Nanobody variants against a Regulator of ribonuclease activity B domain-containing protein

The target is a Regulator of ribonuclease activity B domain-containing protein from Aequorivita.

Target sequence: MSRKKANKRIFEILHAFGDDGQEKRPVTHWFYFEKRKDLKLFESYAWDIGFQTSVKHLRKRKNYDKLLLIIYRVESVNKSFIDFDTMEFFEIAKKYNGIYDGWETPIEMD

Starting nanobody, numbered sequentially along the chain: EVQLVESGGGLVQAGGSLRLSCVASGITISGRSMAWYRQPPGNERDWVATIFRRGTFYADSVKGRFTVSRDNAKNTLYLQMNSLEPEDTATYYCWDYVNGIWGQGTLVTVSS

Predicted structure:
């Protein structure tokens, strides 16, 4: 599923629960890197654009070490902005030998 | 071919102002994350400001004095520099995060 189609589906779910995205909520993006130096390059970019970050060292059953980078901030969500953000994050993560695994946000019902 | 060309640098007295331009070709800068960096003589490049689709961000040393902006119709990134100090003397570069490309730089010299 393309990134734009995945984003559209997330917004359809939000709208189905009466959430138009206007209320600020945590928005979290997930990235995987094999090398700490590559993660640090992406992390620097994330700080430059106003995100907070968290790093975890993961081990998997395949015995590969992975580094998880989580970037996040509290913001409203809009399909057009998210499409741009996720495309840019994908391109830059790829440049630094990382994998962008998508984003999530809680539903804000009222 | 993607190119970034900076201009607008020069000699200015402390307290003065300059506006730098970065004209992009080969890409459309609208909505892209772009930055200004500067390299003081004999030093490493330091981050100055970043423009993101949903905001602008500044190094502490330039907050309140510098403003990053863009003109989408001219495909040009700007850095408005006010209240210049001798410590702002540097070659200024624009940076495209997506392609990892620098411009050639424009020299700003601030005299006392």
């Amino acid at each position: 599923m393309s990134r734009k189609k995945a984003n559209k589906r997330i917004f359809e779910i939000l709208h189905a629960f009466g959430d138009d995205g206007q209320e600020k909520r945590p928005v979290t993006h997930w990235f995987y890197f094999e090398k700490r130096k590559d993660l640090k390059l992406f992390e620097s970019y994330a700080w430059d654009i106003g995100f907070q970050t968290s790093v975890k060292h993961l081990r998997k059953r395949k015995n590969y070490d992975k580094l998880l980078l989580i970037i996040y901030r509290v913001e409203s969500v809009n399909k057009s902005f998210i499409d741009f953000d996720t495309m840019e994050f994908f391109e830059i993560a790829k440049k630094y030998n990382g994998i962008y695994d998508g984003w999530e946000t809680p539903i804000e019902m009222d | 071919e993607v190119q970034l060309v900076e201009s607008g640098g020069g000699l200015v007295q402390a307290g003065g102002s300059l506006r730098l331009s970065c004209v992009a070709s080969g890409i459309t800068i609208s909505g892209r994350s772009m930055a200004w960096y500067r390299q003081p003589p004999g030093n490493e490049r330091d981050w100055v400001a970043t423009i993101f689709r949903r905001g602008t961000f500044y190094a502490d040393s330039v907050k309140g004095r510098f403003t990053v902006s863009r003109d989408n119709a001219k495909n040009t990134l700007y850095l408005q520099m006010n209240s210049l100090e001798p410590e702002d003397t540097a070659t200024y570069y624009c940076w495209d995060y997506v392609n990892g490309i620098w411009g050639q730089g424009t020299l700003v010299t601030v005299s006392s």

All structures here are computer models, and the effects on binding are predicted from them, not measured.

1. Changing the binder's threonine 50 to asparagine, in CDR2, is expected to hurt badly. Thr50 packs against the target's Asp48, whereas the variant has no reliable placement on the target. Asparagine lacks threonine's methyl group and may fit this spot poorly. The starting design remains the incumbent.

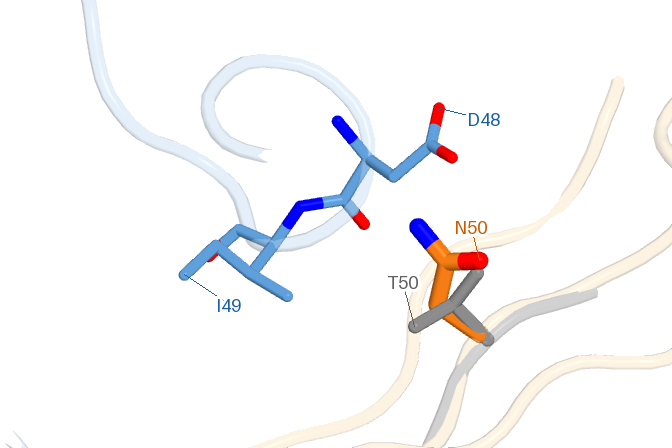
Threonine 50 to asparagine, overlaid on the earlier pose near Asp48 and Ile49, with the old side chain gray, the new one orange and target residues blue. Only one of the repeated predictions is pictured each time, with dashes for its possible hydrogen bonds; the text follows the consensus of the predictions, so the two can differ.

2. This variant combines arginine 54 to asparagine in CDR2 with glycine 100 to alanine in CDR3, and predicted binding is improved. Arg54 forms salt bridges with the target's Glu75 and Asp85 but lies near its positive Arg73; Asn54 makes no lasting contact. Ala100 packs on target Lys95, which glycine only grazes, and the binder's Arg53 now pairs with Asp85. Neither change can be credited alone, and both enter the incumbent.

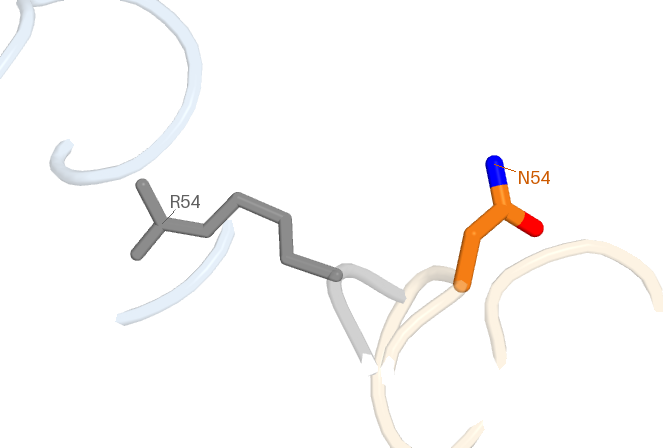
Arginine 54 to asparagine, with the old binder overlaid on the new pose and no target residue near enough to draw.

3. For arginine 53 to valine, in CDR2, the predicted effect is strongly negative. Arg53 lies against the target's Phe81 and Phe84 and pairs with Asp85, despite the nearby Arg73. With valine, the model finds no dependable pose. A short, branched side chain probably cannot cover these aromatic rings.

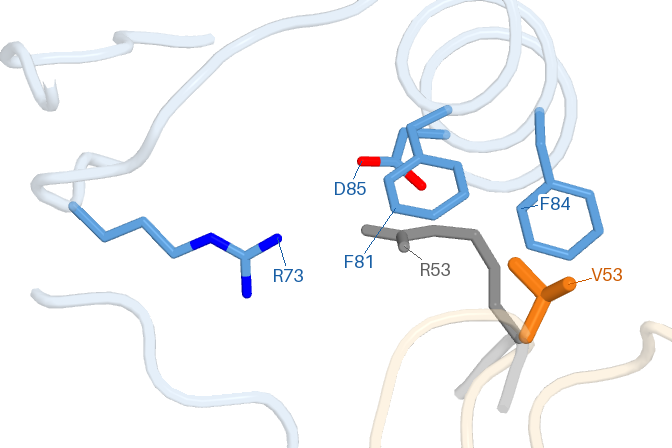
Arginine 53 to valine, overlaid on the earlier pose beside target Arg73, Phe81, Phe84 and Asp85.

4. The calculation favors valine 98 to leucine, in CDR3. Val98 touches the target's Ile92, while Leu98 reaches both Ile92 and Glu91 on the same helix. The longer hydrophobic side chain seems to cover this surface better, even though the binder's Tyr97 loses contact with Ile92 and its Ala100 with Lys95. Leu98 joins the incumbent.

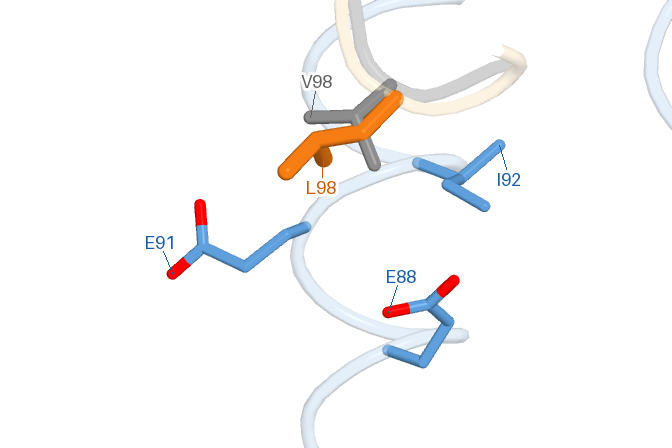
Valine 98 to leucine, with target Glu88, Glu91 and Ile92.

5. Predicted binding is sharply reduced by alanine 100 to aspartate. Ala100 only brushes the target's Tyr96, and the aspartate variant cannot be placed with confidence. Target Lys95 might seem a natural partner for an acid, but a charge beside the tyrosine ring may cost more in lost hydration than it returns.

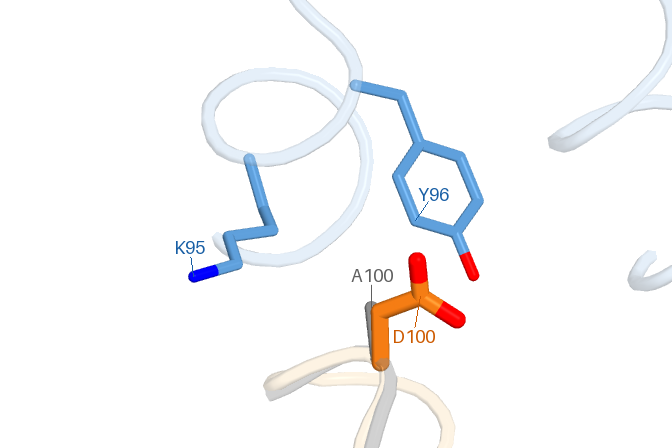
Alanine 100 to aspartate, overlaid on the earlier pose near target Lys95 and Tyr96.

6. At the same position, alanine 100 to leucine is expected to help. Leucine packs against the target's Lys95 and Tyr96, where alanine makes little contact. Both an aromatic ring and the carbon stem of a lysine offer nonpolar surface, which plausibly explains why leucine suits this site and aspartate does not. The change is kept.

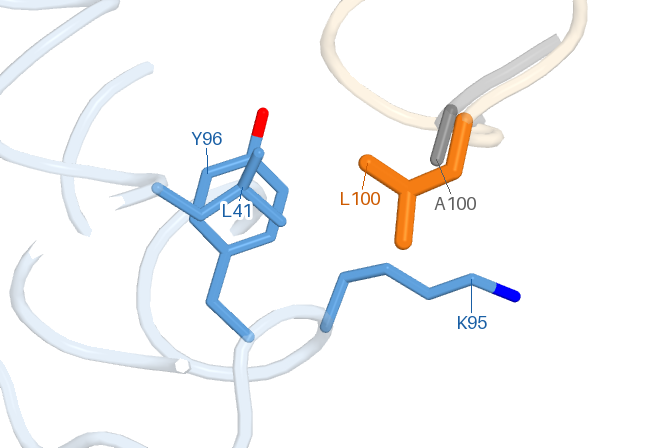
Alanine 100 to leucine, with target Leu41, Lys95 and Tyr96.

7. Arginine 53 to threonine is heavily disfavored by the calculation. No credible pose replaces the one in which Arg53 meets the target's Phe81, Phe84 and Asp85. Threonine is shaped much like valine, and its hydroxyl apparently does not compensate for the short reach.

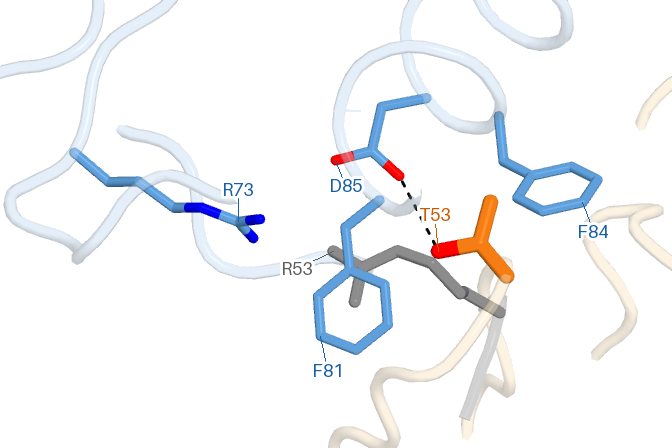
Arginine 53 to threonine, with target Arg73, Phe81, Phe84 and Asp85.

8. Changing tyrosine 97 to isoleucine, in CDR3, has a large negative predicted effect. Tyr97 packs on the target's Tyr45 and Asp48, hydrogen-bonds to Asp48, and uses its backbone to bond with target Tyr96. The variant's placement is uncertain. Isoleucine is hydrophobic too, but has neither the ring nor the hydroxyl that this site appears to use.

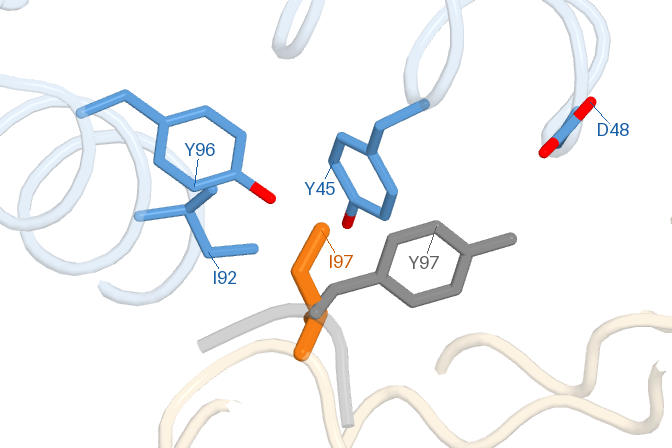
Tyrosine 97 to isoleucine, with target Tyr45, Asp48, Ile92 and Tyr96.

9. With arginine 53 to lysine, predicted binding is greatly reduced. Lysine keeps the positive charge that pairs with the target's Asp85, yet yields no trustworthy pose. Charge alone is therefore not enough. Arginine's broad, flat guanidinium group may suit target Phe81 and Phe84 in a way that lysine's small tip does not.

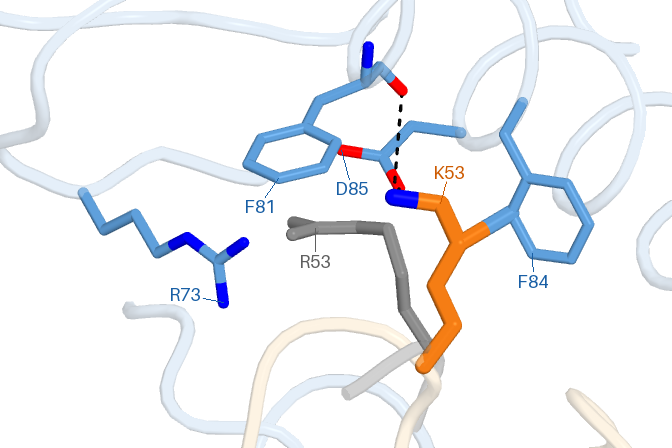
Arginine 53 to lysine, with target Arg73, Phe81, Phe84 and Asp85.

10. Phenylalanine 57 to valine, in CDR2, is expected to hurt considerably. Phe57 rests on the target's Ile49 and Gly50, whereas Val57 rests on Asp48 and Ile49. The binder's Ser33 also loses target Tyr45, and its Phe52 loses Asp85. Removing the ring may let the binder shift, disturbing contacts beyond the changed position.

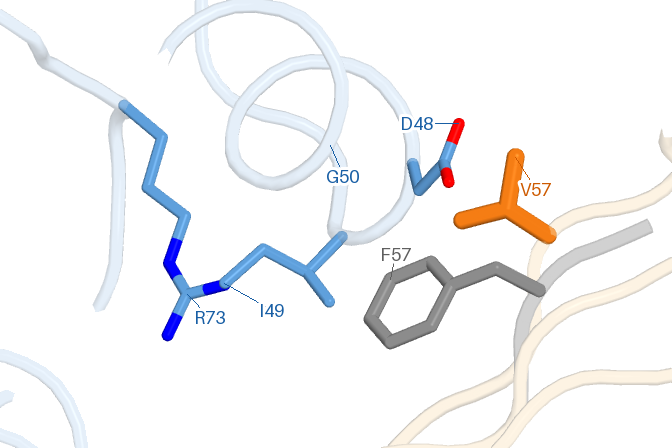
Phenylalanine 57 to valine, with target Asp48, Ile49, Gly50 and Arg73.

11. The calculation strongly disfavors phenylalanine 52 to leucine together with phenylalanine 57 to tyrosine, both in CDR2. In the incumbent, Phe52 touches the target's Ile49, Phe84, Asp85, Glu88 and Phe89, and Phe57 covers Ile49 and Gly50. The variant has no convincing pose, and the loss cannot be assigned to either change.

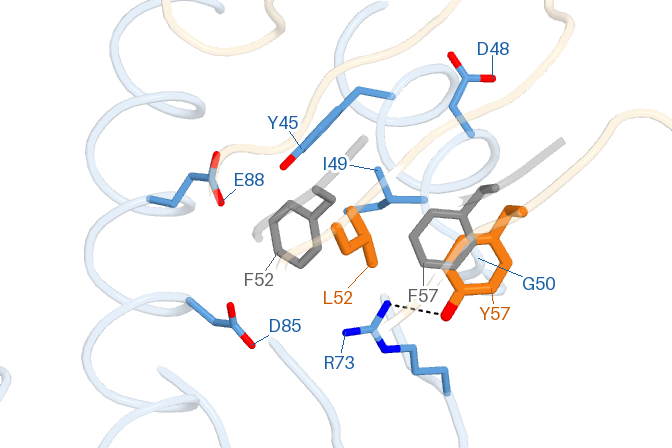
Phenylalanine 52 to leucine and phenylalanine 57 to tyrosine, with target residues including Ile49, Gly50, Asp85 and Glu88.

12. For phenylalanine 52 to isoleucine, the predicted effect is negative. Ile52 keeps only target Ile49 from the ring's contacts. The binder's Ser33 lets go of Tyr45, and its Tyr97 loses the backbone bond to Tyr96. The branched side chain seems to give up packing without bringing anything in return.

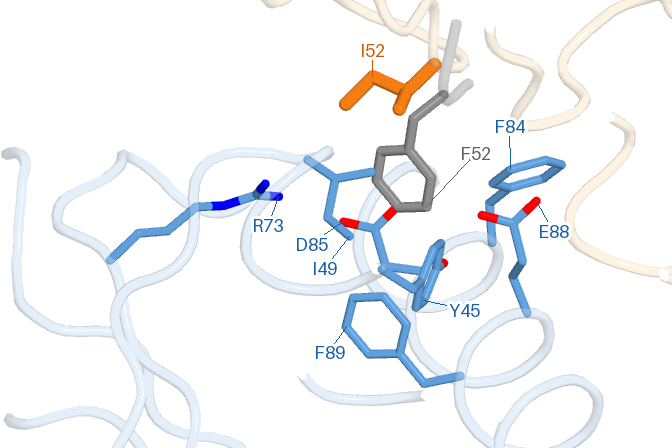
Phenylalanine 52 to isoleucine, with target residues including Ile49, Phe84, Asp85, Glu88 and Phe89.

13. Phenylalanine 52 to tyrosine leaves predicted binding essentially unchanged. Tyr52 packs on the target's Ile49 and Asp85 and hydrogen-bonds to Arg73 and Asp85, suggesting that this site accepts polar groups. Lost packing, along with the binder's Ser33 giving up Tyr45 and its backbone bond to Glu88, may cancel the gain. The incumbent keeps Phe52.

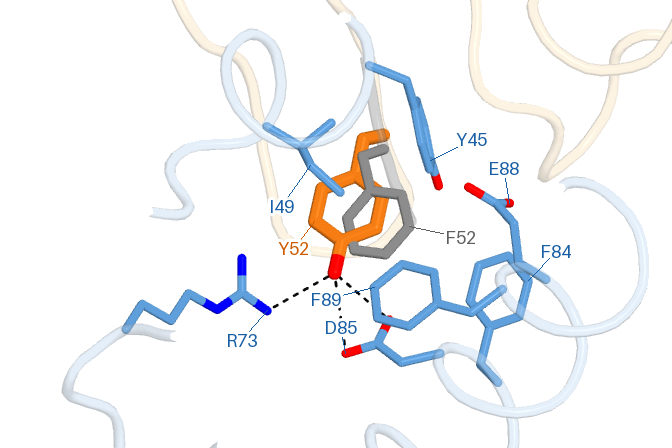
Phenylalanine 52 to tyrosine, with target residues including Ile49, Arg73 and Asp85.

14. In CDR1, serine 33 to asparagine is expected to hurt severely. Ser33 hydrogen-bonds to the target's Tyr45 and Glu88, engaging Glu88 through its backbone as well. Asparagine can also form hydrogen bonds, but the variant does not settle into a reliable pose. The space between these helices may be too tight for an amide.

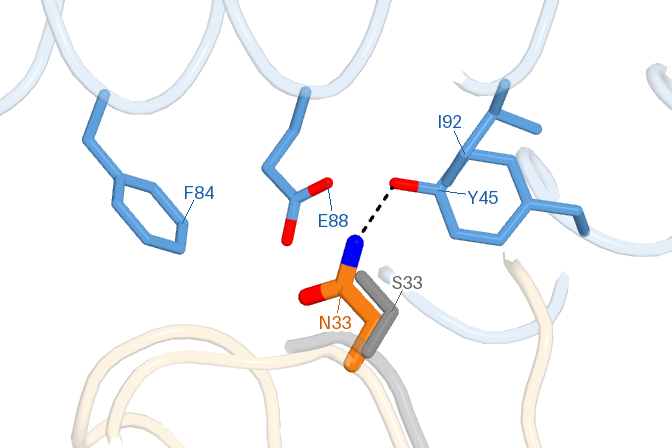
Serine 33 to asparagine, with target Tyr45, Phe84, Glu88 and Ile92.

15. Pairing serine 33 to threonine with phenylalanine 52 to valine greatly reduces predicted binding. Thr33 retains the bonds to target Glu88 and packs on Tyr45, but no longer hydrogen-bonds to it. Val52 touches only target Ile49. That resembles the isoleucine variant and makes valine a suspect, although the two changes are not separated here.

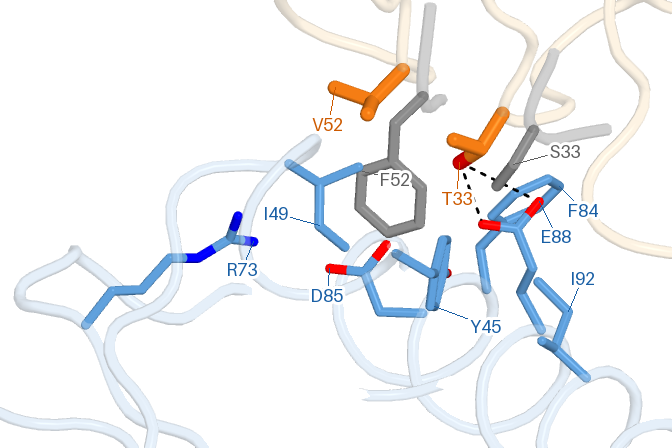
Serine 33 to threonine and phenylalanine 52 to valine, with target residues including Tyr45, Ile49 and Glu88.

16. With phenylalanine 52 to asparagine, the predicted effect is positive. Asn52 packs only on the target's Phe84, and the binder's Ser33 and Thr50 lose Tyr45 and Asp48, respectively. However, the binder's Asn54 now packs on Phe84 and hydrogen-bonds to Asp85 and the backbone of Phe81. A small polar residue at 52 may let the loop settle against this helix, so the benefit would come through a neighbor. This variant becomes the incumbent.

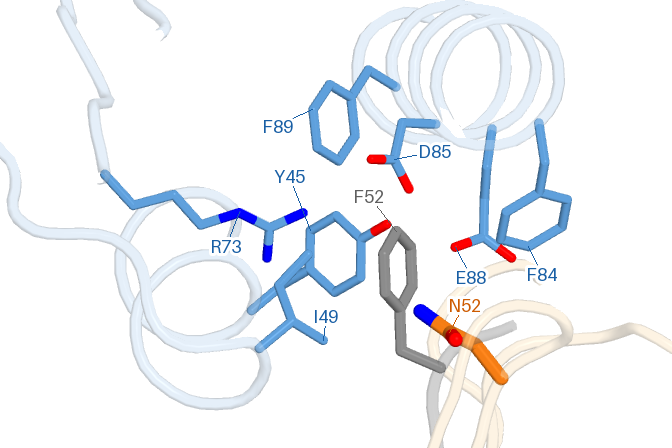
Phenylalanine 52 to asparagine, with target residues including Ile49, Phe84, Asp85 and Glu88.

17. Predicted binding is about the same after arginine 53 to phenylalanine. In this incumbent, Arg53 packs on target Phe84 and has no salt bridge. Phe53 reaches both Phe81 and Phe84, but the binder's Asn52 and Asn54 lose Phe84, and Asn54 loses its bond to Phe81. The result fits a preference for a large, flat group, though the loop differs from that in the earlier tests. Arg53 stays.

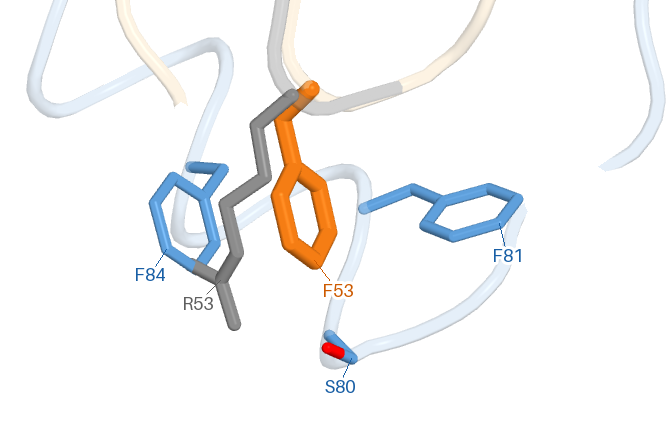
Arginine 53 to phenylalanine, with target Ser80, Phe81 and Phe84.

18. Tyrosine 97 to isoleucine, now made with Asn52 present, is strongly disfavored by the calculation. Tyr97 still contacts the target's Tyr45, Asp48 and Tyr96, and replacing it again leaves the pose in doubt. The altered CDR2 evidently does not relieve the dependence on this tyrosine.

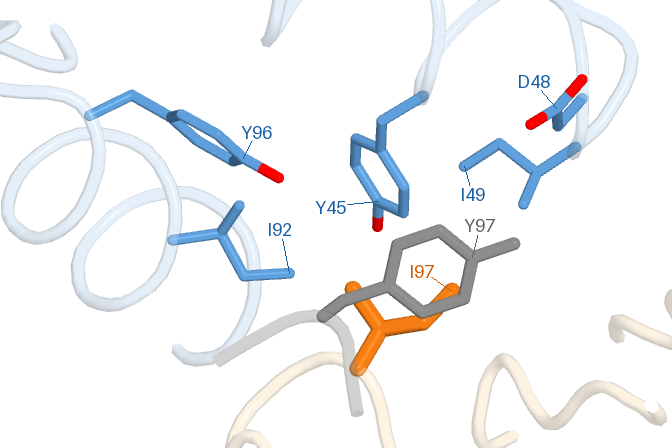
Tyrosine 97 to isoleucine, with target Tyr45, Asp48, Ile49, Ile92 and Tyr96.

19. Glycine 31 to tyrosine in CDR1, combined with threonine 50 to asparagine, is expected to hurt greatly. Gly31 only skims the target's Phe84 and Glu88, and Thr50 its Asp48 and Ile49, so lost contacts hardly explain why no dependable pose emerges. Asn50 was damaging by itself in the starting design, and the effect of Tyr31 remains unknown.

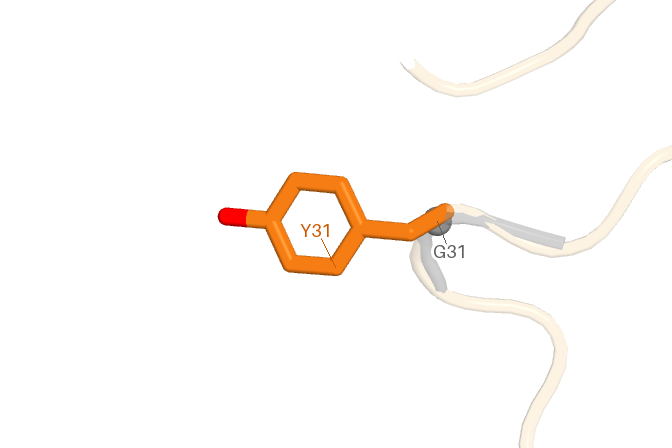
Glycine 31 to tyrosine, overlaid on the earlier pose, with no target residue near enough to draw.

The best design is variant 16, with a confidently modelled interface and predicted binding far better than at the start. It carries phenylalanine 52 to asparagine, arginine 54 to asparagine, valine 98 to leucine and glycine 100 to leucine.

Final sequence: EVQLVESGGGLVQAGGSLRLSCVASGITISGRSMAWYRQPPGNERDWVATINRNGTFYADSVKGRFTVSRDNAKNTLYLQMNSLEPEDTATYYCWDYLNLIWGQGTLVTVSS

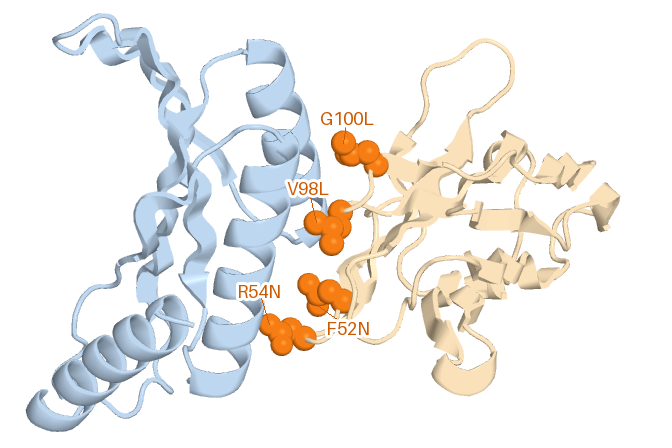
The final complex, with the target pale blue, the binder pale orange and side chains that differ from the start as orange spheres.

On this mostly helical target surface, the predictions favor a binder that holds Asp48 through hydrogen bonds from Tyr97 and framework Tyr37, with Trp47 packed alongside. They favor a small Ser33 bonded to target Glu88 and an aromatic Phe57 over target Ile49. In CDR3, leucine suits both position 98, against the target's Glu91 and Ile92, and position 100, against its Leu41 and Tyr96.

Around the target's Phe81, Phe84 and Asp85, the preferred arrangement is asparagine at binder positions 52 and 54, flanking a large, flat side chain at 53, either arginine or phenylalanine. The predictions argue against valine, threonine or lysine at 53, isoleucine at 52 or 97, valine at 57, asparagine at 33 or 50, and aspartate at 100.